# Side-chain replacements in a minibinder against a Halieaceae glycine zipper protein

The starting design was a 74-residue minibinder directed at a glycine zipper domain-containing protein from Halieaceae.

Target sequence: MYLVLQRLLLTATLAVGITACSTESTRGAAQGAAGGAAVGAIGGMVSALVFGGSVSDAAARGAVWGGSTGAVTGGIHGAKKGESAREAESRRVAAEMEKLRSKIGDDAYRGLEALARCKHSVAVAYAEAAQTNKNYDYALSGYWLEVMSVAETDGESAAEAMLPELVERDSKLTSVGQARVLLVEVIGDLEDVREESGTDRTCSA

Starting binder: MREFTSEEIREFGRFMRFFRKEVRKRGIKNPRGSFDELLDEFFRKRHGGSPPSPEERALFRRLLDQLFPNEPLR

In silico complex, binder last:
């Protein structure tokens, strides 16, 4: 039995335990910052897949405003009068997230948040709910989120099986081959998102 | 349309991801003019330093033309 190990645990618990609310706040803030970057990146991806644009470019922009910009510029300077660059950026991020929610609907947005946190079964449940919506963009957003979730949990071949229906749902797609190329790009971008957020590419521990 | 194998489409997808990222990273103003050069670089990275064969190059051009005929590359 190692006294050094017990001291390290006590010291880590004490440092983290003096900040016990801070331990969960620090863990929550780290997961929130990583989750924010993932939400931003995946949100960008979905936006490009549904509304047009470069998936990888939108993912990169989303990651910056969703997490790393907020984390890097997240000072303790919170004066509301004389708005700081941090507060202006936070407001811009909140506005972008609200815009995304309005474009893809509440169900797809909750699926996106769940996927960002590696809660794949929750993400699929919300994605399936979104797919029942009469709004074309909401339903398509939901279907893409389900494809992404399946790709991470069950692999590329399982996600490939969903592509014939994707082509039926997405009027911009003319063939399964085109959809498959997009899927390869999406999987690569998801792997980058997980690597940058400090989770593995499958979100496993 | 000619049927492509799943592996051909997957490899083309990896190329398209690489290509679009390099165009953005390097600030390439004429992506179409860089297709062959970036394809050479992609193959060298993935296939032990060898550029694509003429057949492989023709394949990737057909994939681009058939799957993404309206991309800025064309």
């Amino acid at each position: 039995m190692y006294l050094v190990l017990q001291r390290l645990l006590l010291t880590a618990t004490l440092a983290v335990g003096i900040t016990a609310c801070s331990t969960e706040s620090t863990r929550g803030a780290a997961q929130g910052a990583a989750g924010g970057a993932a939400v931003g990146a995946i949100g960008g991806m979905v936006s490009a897949l549904v509304f047009g644009g470069s998936v990888s470019d939108a993912a990169a922009r989303g990651a910056v405003w969703g997490g790393s910009t907020g984390a890097v510029t997240g000072g303790i300077h919170g004066a509301k009068k004389g708005e700081s660059a941090r507060e202006a950026e936070s407001r811009r991020v909140a506005a972008e997230m609200e815009k995304l929610r309005s474009k893809i609907g509440d169900d797809a947005y909750r699926g996106l948040e769940a996927l960002a946190r590696c809660k794949h079964s929750v993400a699929v449940a919300y994605a399936e709910a979104a797919q029942t919506n009469k709004n074309y963009d909401y339903a398509l957003s939901g279907y893409w989120l389900e494809v992404m979730s399946v790709a991470e949990t069950d692999g590329e071949s399982a996600a490939e099986a969903m592509l014939p229906e994707l082509v039926e749902r997405d009027s911009k797609l003319t063939s399964v081959g085109q959809a498959r190329v997009l899927l390869v790009e999406v999987i690569g971008d998801l792997e980058d998102v997980r690597e940058e957020s400090g989770t593995d590419r499958t979100c496993s521990a | 349309m000619r049927e492509f194998t799943s592996e051909e489409i997957r490899e083309f997808g990896r190329f398209m991801r690489f290509f679009r990222k390099e165009v953005r990273k390097r600030g390439i103003k004429n992506p179409r003019g860089s297709f062959d050069e970036l394809l050479d670089e992609f193959f060298r990275k993935r296939h032990g330093g060898s550029p694509p064969s003429p057949e492989e190059r023709a394949l990737f051009r057909r994939l681009l033309d058939q799957l993404f005929p309206n991309e800025p590359l064309r």

The binder's first helix lay along the target helix running through R180, V181, V184, E185, G188, D189 and D192, with further salt bridges to target E160 and D57. Binder L67, in the third helix, and the adjacent loop residue F68 met the same target helix at G177, Q178 and V181.

All structures and binding outcomes here were computed, not measured. Each variant was compared with the parent sequence, meaning the best design up to that point.

## G13F

Binder G13, in the first helix, only grazed target V181, V184 and E185. Its replacement with phenylalanine was predicted to be strongly deleterious. No reliable binding pose emerged, probably because the helices approached too closely here to admit a ring.

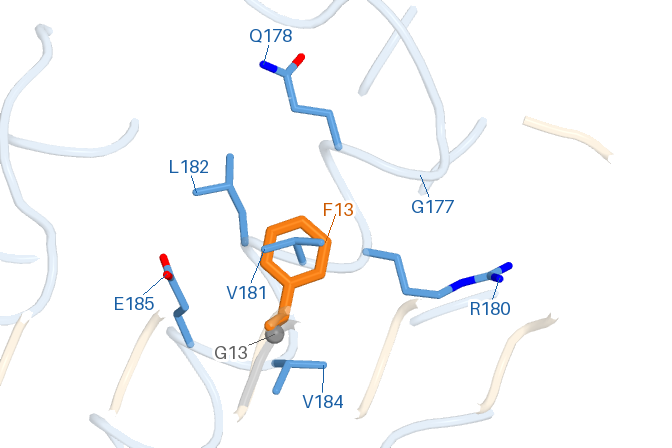
G13F laid onto the parent pose near target V181, V184 and E185, with the old side chain gray, the new one orange and target residues blue. Here and below, any dashes link polar atoms that lie close in one sampled model; the discussion ignores those that don't recur across predictions.

## R17K

Binder R17, one turn further along, lay against target E185 and G188, hydrogen-bonded to the G188 backbone and formed salt bridges with D189 and D192. Lysine was expected to hurt binding. The variant could not be placed with confidence, suggesting that positive charge alone was insufficient and that the arrangement of hydrogen-bonding groups mattered.

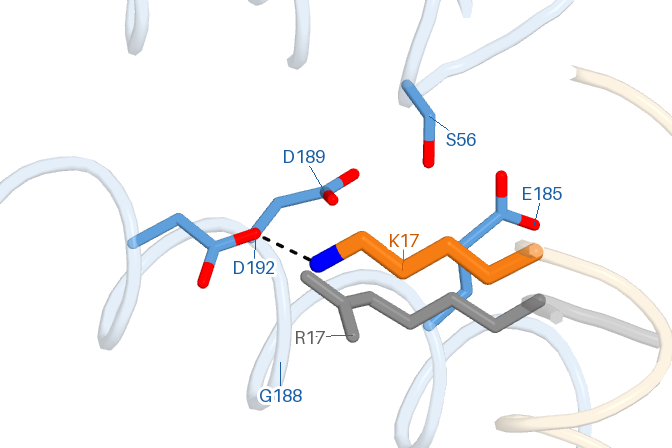
R17K with target E185, G188, D189 and D192.

## R17A

Alanine next replaced the same arginine, which bridged target D189 and D192. The prediction was again deleterious, and the pose uncertain. A methyl group presumably offered nothing to either aspartate.

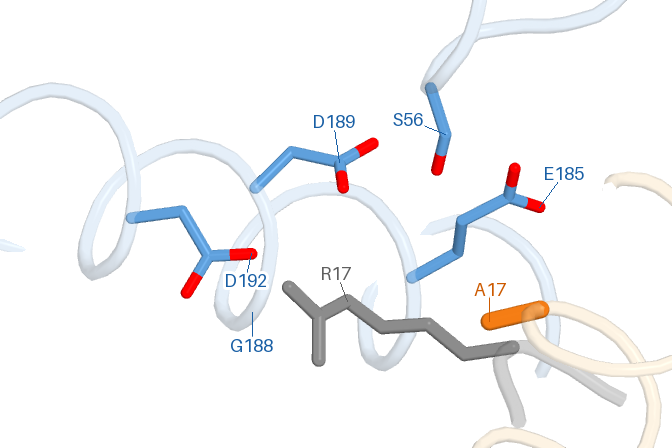
R17A beside target G188, D189 and D192.

## L67W

Binder L67 rested on target G177 and made a backbone hydrogen bond to Q178. Tryptophan was predicted to be neutral. It kept both contacts and also packed against Q178 and V181, while binder R20 gained packing on target E185. Binder F68 lost its contact with Q178, however, so the gains may have been offset.

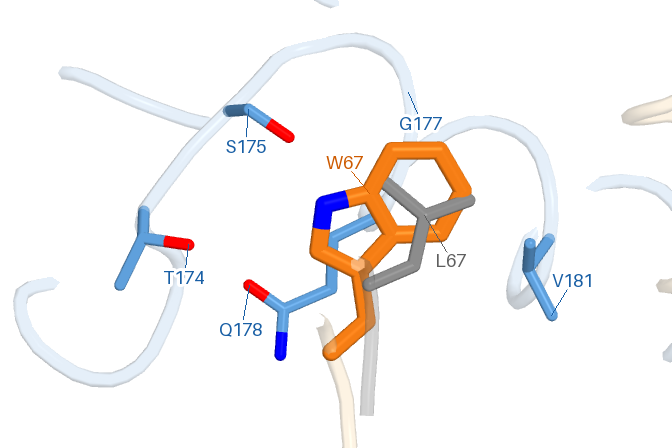
L67W with target G177, Q178 and V181.

## R17I

This variant put isoleucine in place of the binder arginine that reached target G188, D189 and D192. It was expected to hurt binding severely, and no dependable pose was found. A branched hydrocarbon would likely cover the acidic patch without satisfying its hydrogen-bond acceptors.

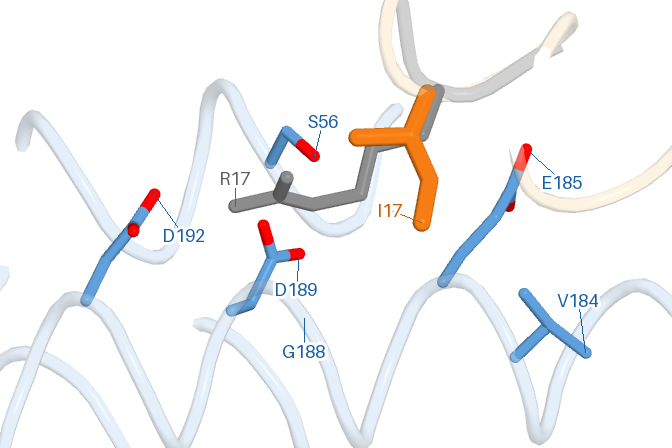
R17I laid onto the parent pose near target E185, G188, D189 and D192.

## L67E

The binder leucine over target G177 was changed to glutamate. The computed effect was deleterious, leaving the binding mode unresolved. A carboxylate was probably ill suited to the uncharged surface around target G177 and V181.

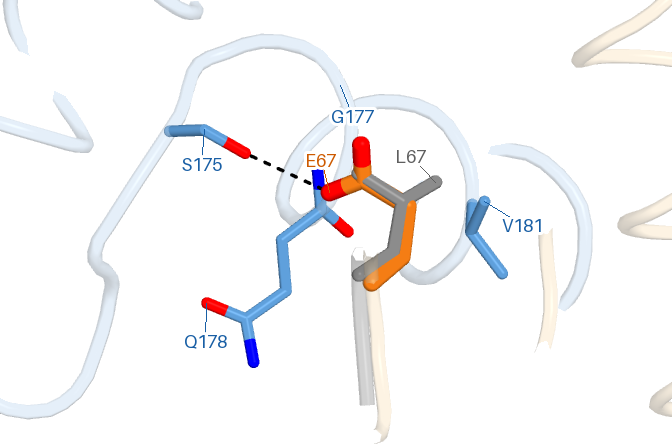
L67E near target G177, Q178 and V181.

## R10Y

Binder R10, in the first helix, formed a salt bridge with target E160 and leaned on V184. Tyrosine was predicted to be beneficial, and R10Y entered the parent sequence. The salt bridge disappeared, the V184 contact remained, and binder M16 began to pack against target E185. The ring may have covered the valine well enough to outweigh the lost ion pair.

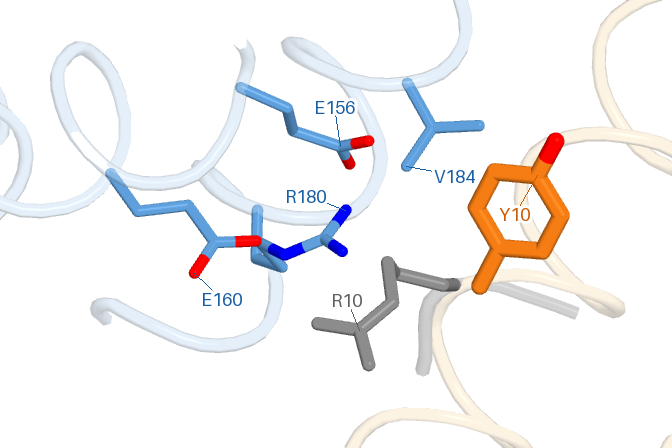
R10Y with target E156, E160, R180 and V184.

## I9T

In the new parent sequence, binder I9 sat against target R180 and V181. Threonine there was expected to hurt. It hydrogen-bonded to R180 and touched G177, but gave up the original packing. Binder Y10 and R24 gained contacts with target E156 and A60, respectively, while binder M16 and L67 stopped packing on E185 and G177. Nonpolar bulk appeared more valuable here than an added hydrogen bond.

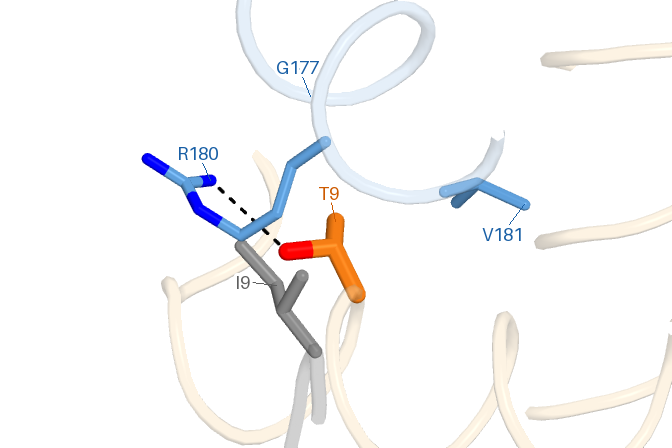
I9T with target G177, R180 and V181.

## R17H

Histidine was substituted for binder R17, which packed along target E185, G188 and D189 and paired with both aspartates. The replacement was predicted to be strongly beneficial and was carried forward alongside R10Y.

H17 preserved the packing and the hydrogen bond to the G188 backbone, added one to the D189 backbone, and exchanged the salt bridges for hydrogen bonds to D189 and D192. Binder K21 lost contact with target S56. The compact imidazole probably fitted over the glycine while presenting well-placed polar nitrogens, a combination that lysine, alanine and isoleucine lacked.

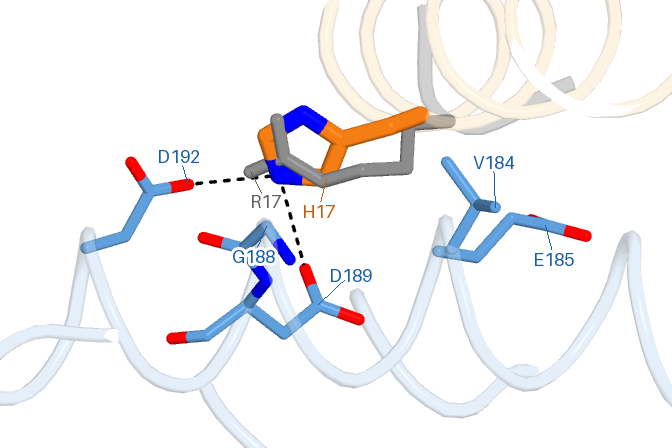
R17H with target E185, G188, D189 and D192.

## R2H

Binder R2, in the N-terminal loop, had no persistent contact with the target. Histidine was predicted to be neutral and was not retained. It likewise made no lasting contact, consistent with a position outside the interface.

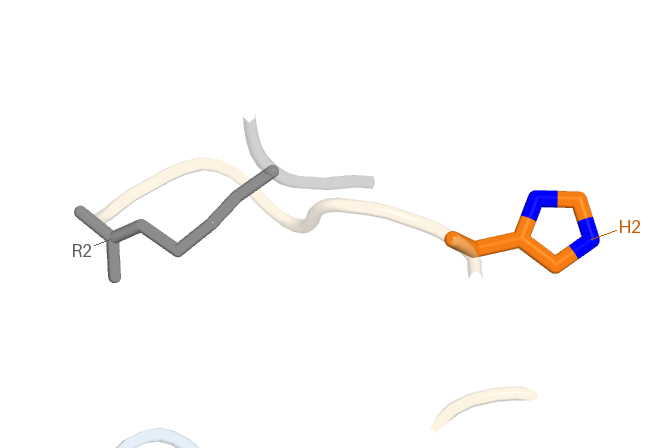
R2H, with the parent binder laid onto the new pose and no target residue close enough to draw.

## L67F

Phenylalanine replaced the binder leucine that contacted target G177 and bonded through its backbone to Q178. This was expected to help, and L67F joined R10Y and R17H in the parent sequence.

F67 kept those interactions and extended across Q178 and V181, as binder F68 ceased to pack on Q178. A flat ring plausibly suited the shallow surface at the glycine. Tryptophan had touched the same residues without a predicted gain, albeit in an earlier background, and the contacts did not explain the difference.

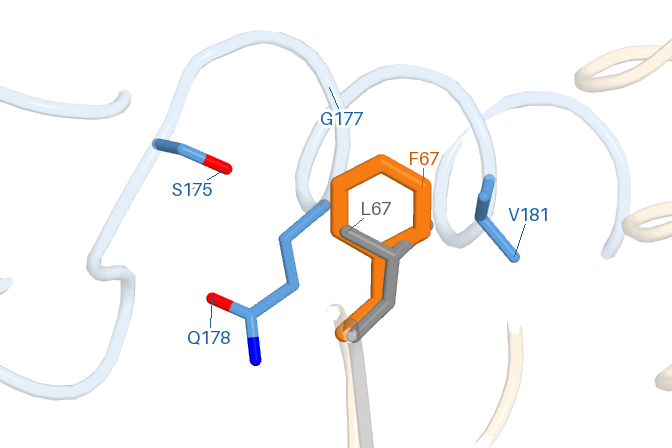
L67F with target G177, Q178 and V181.

## R20Y

Binder R20, in the first helix, both packed against target E185 and formed a salt bridge with it. For tyrosine, the prediction was deleterious. The packing survived but the salt bridge did not; binder M16 also lost E185, and binder R74 lost a backbone hydrogen bond to target S54. The glutamate seemed to favor a positive partner here.

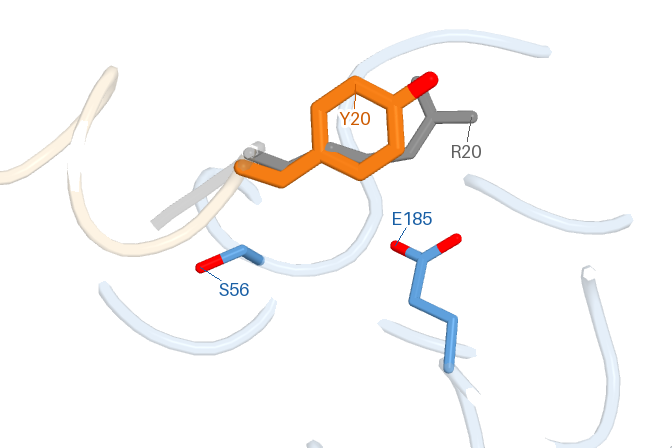
R20Y with target S56 and E185.

## G13A

Alanine added a methyl group at binder G13, which lightly touched target V181, V184 and E185. The replacement was predicted to be severely deleterious, with no trustworthy pose. Together with G13F, this suggested that the closely apposed helices left no room for a side chain.

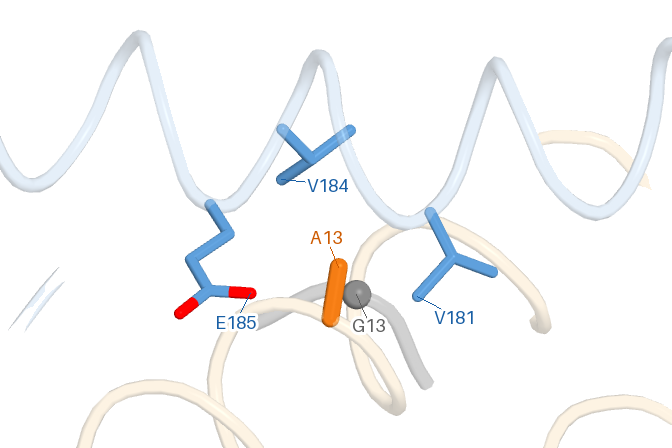
G13A with target V181, V184 and E185.

## F67G

Binder F67, which covered target G177, Q178 and V181, was changed to glycine. Binding was expected to suffer greatly. Of this residue's contacts, only the backbone hydrogen bond to Q178 remained, implying that side-chain packing supplied much of its contribution.

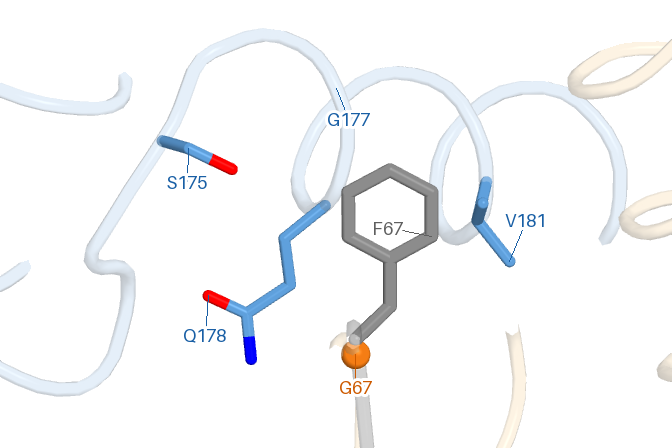
F67G with target G177, Q178 and V181.

## M16S

Binder M16, in the first helix, lay against target E185. Serine was predicted to be strongly deleterious. It still touched E185 and added a hydrogen bond to it, and binder R24 gained a salt bridge with target D57. However, binder R20 stopped packing on E185, and F67 and R74 lost their backbone hydrogen bonds to target Q178 and S54. Methionine's bulk may have supported the wider interface.

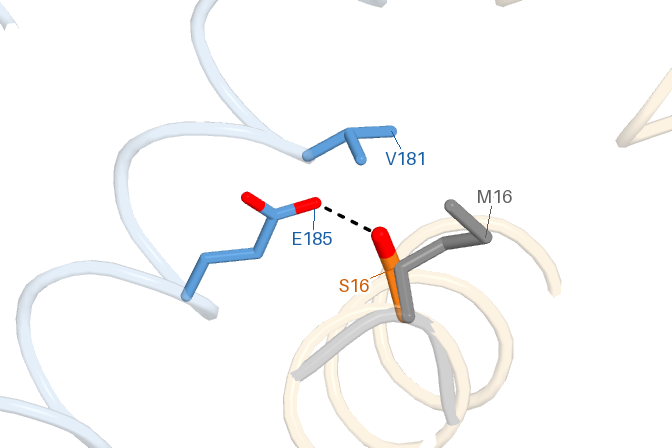
M16S near target V181 and E185, with the parent binder laid onto the new pose.

## Final design

The best design was R10Y+R17H+L67F. It was predicted to bind far better than the starting design, with a confidently modelled interface.

Final binder: MREFTSEEIYEFGRFMHFFRKEVRKRGIKNPRGSFDELLDEFFRKRHGGSPPSPEERALFRRLLDQFFPNEPLR

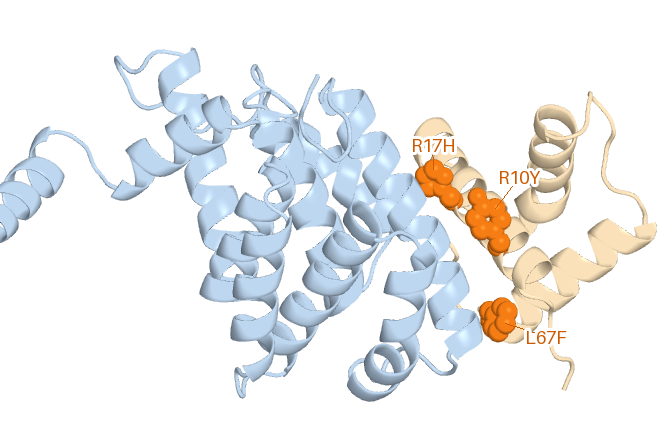
The final complex, with the target pale blue, the binder pale orange and the replaced side chains as orange spheres.

## What the predictions favor

The modelled interface centered on the target helix from G177 to D192. Along its G177–V184 stretch, the predictions favored nonpolar or aromatic cover: binder I9 on R180, Y10 on V184, and F67 across G177, Q178 and V181. Binder position 13 appeared to need glycine for close approach.

The acidic stretch favored specific partners, with binder M16 and the positive R20 against E185, and H17 lying over G188 while hydrogen-bonding to D189 and D192. Binder S6, F12, K21 and F68 also made contacts, but were not varied.

The predictions argued against adding a side chain at binder position 13, small polar residues at 9 or 16, lysine or aliphatic residues at 17, tyrosine in place of the charge at 20, and glutamate or glycine at 67.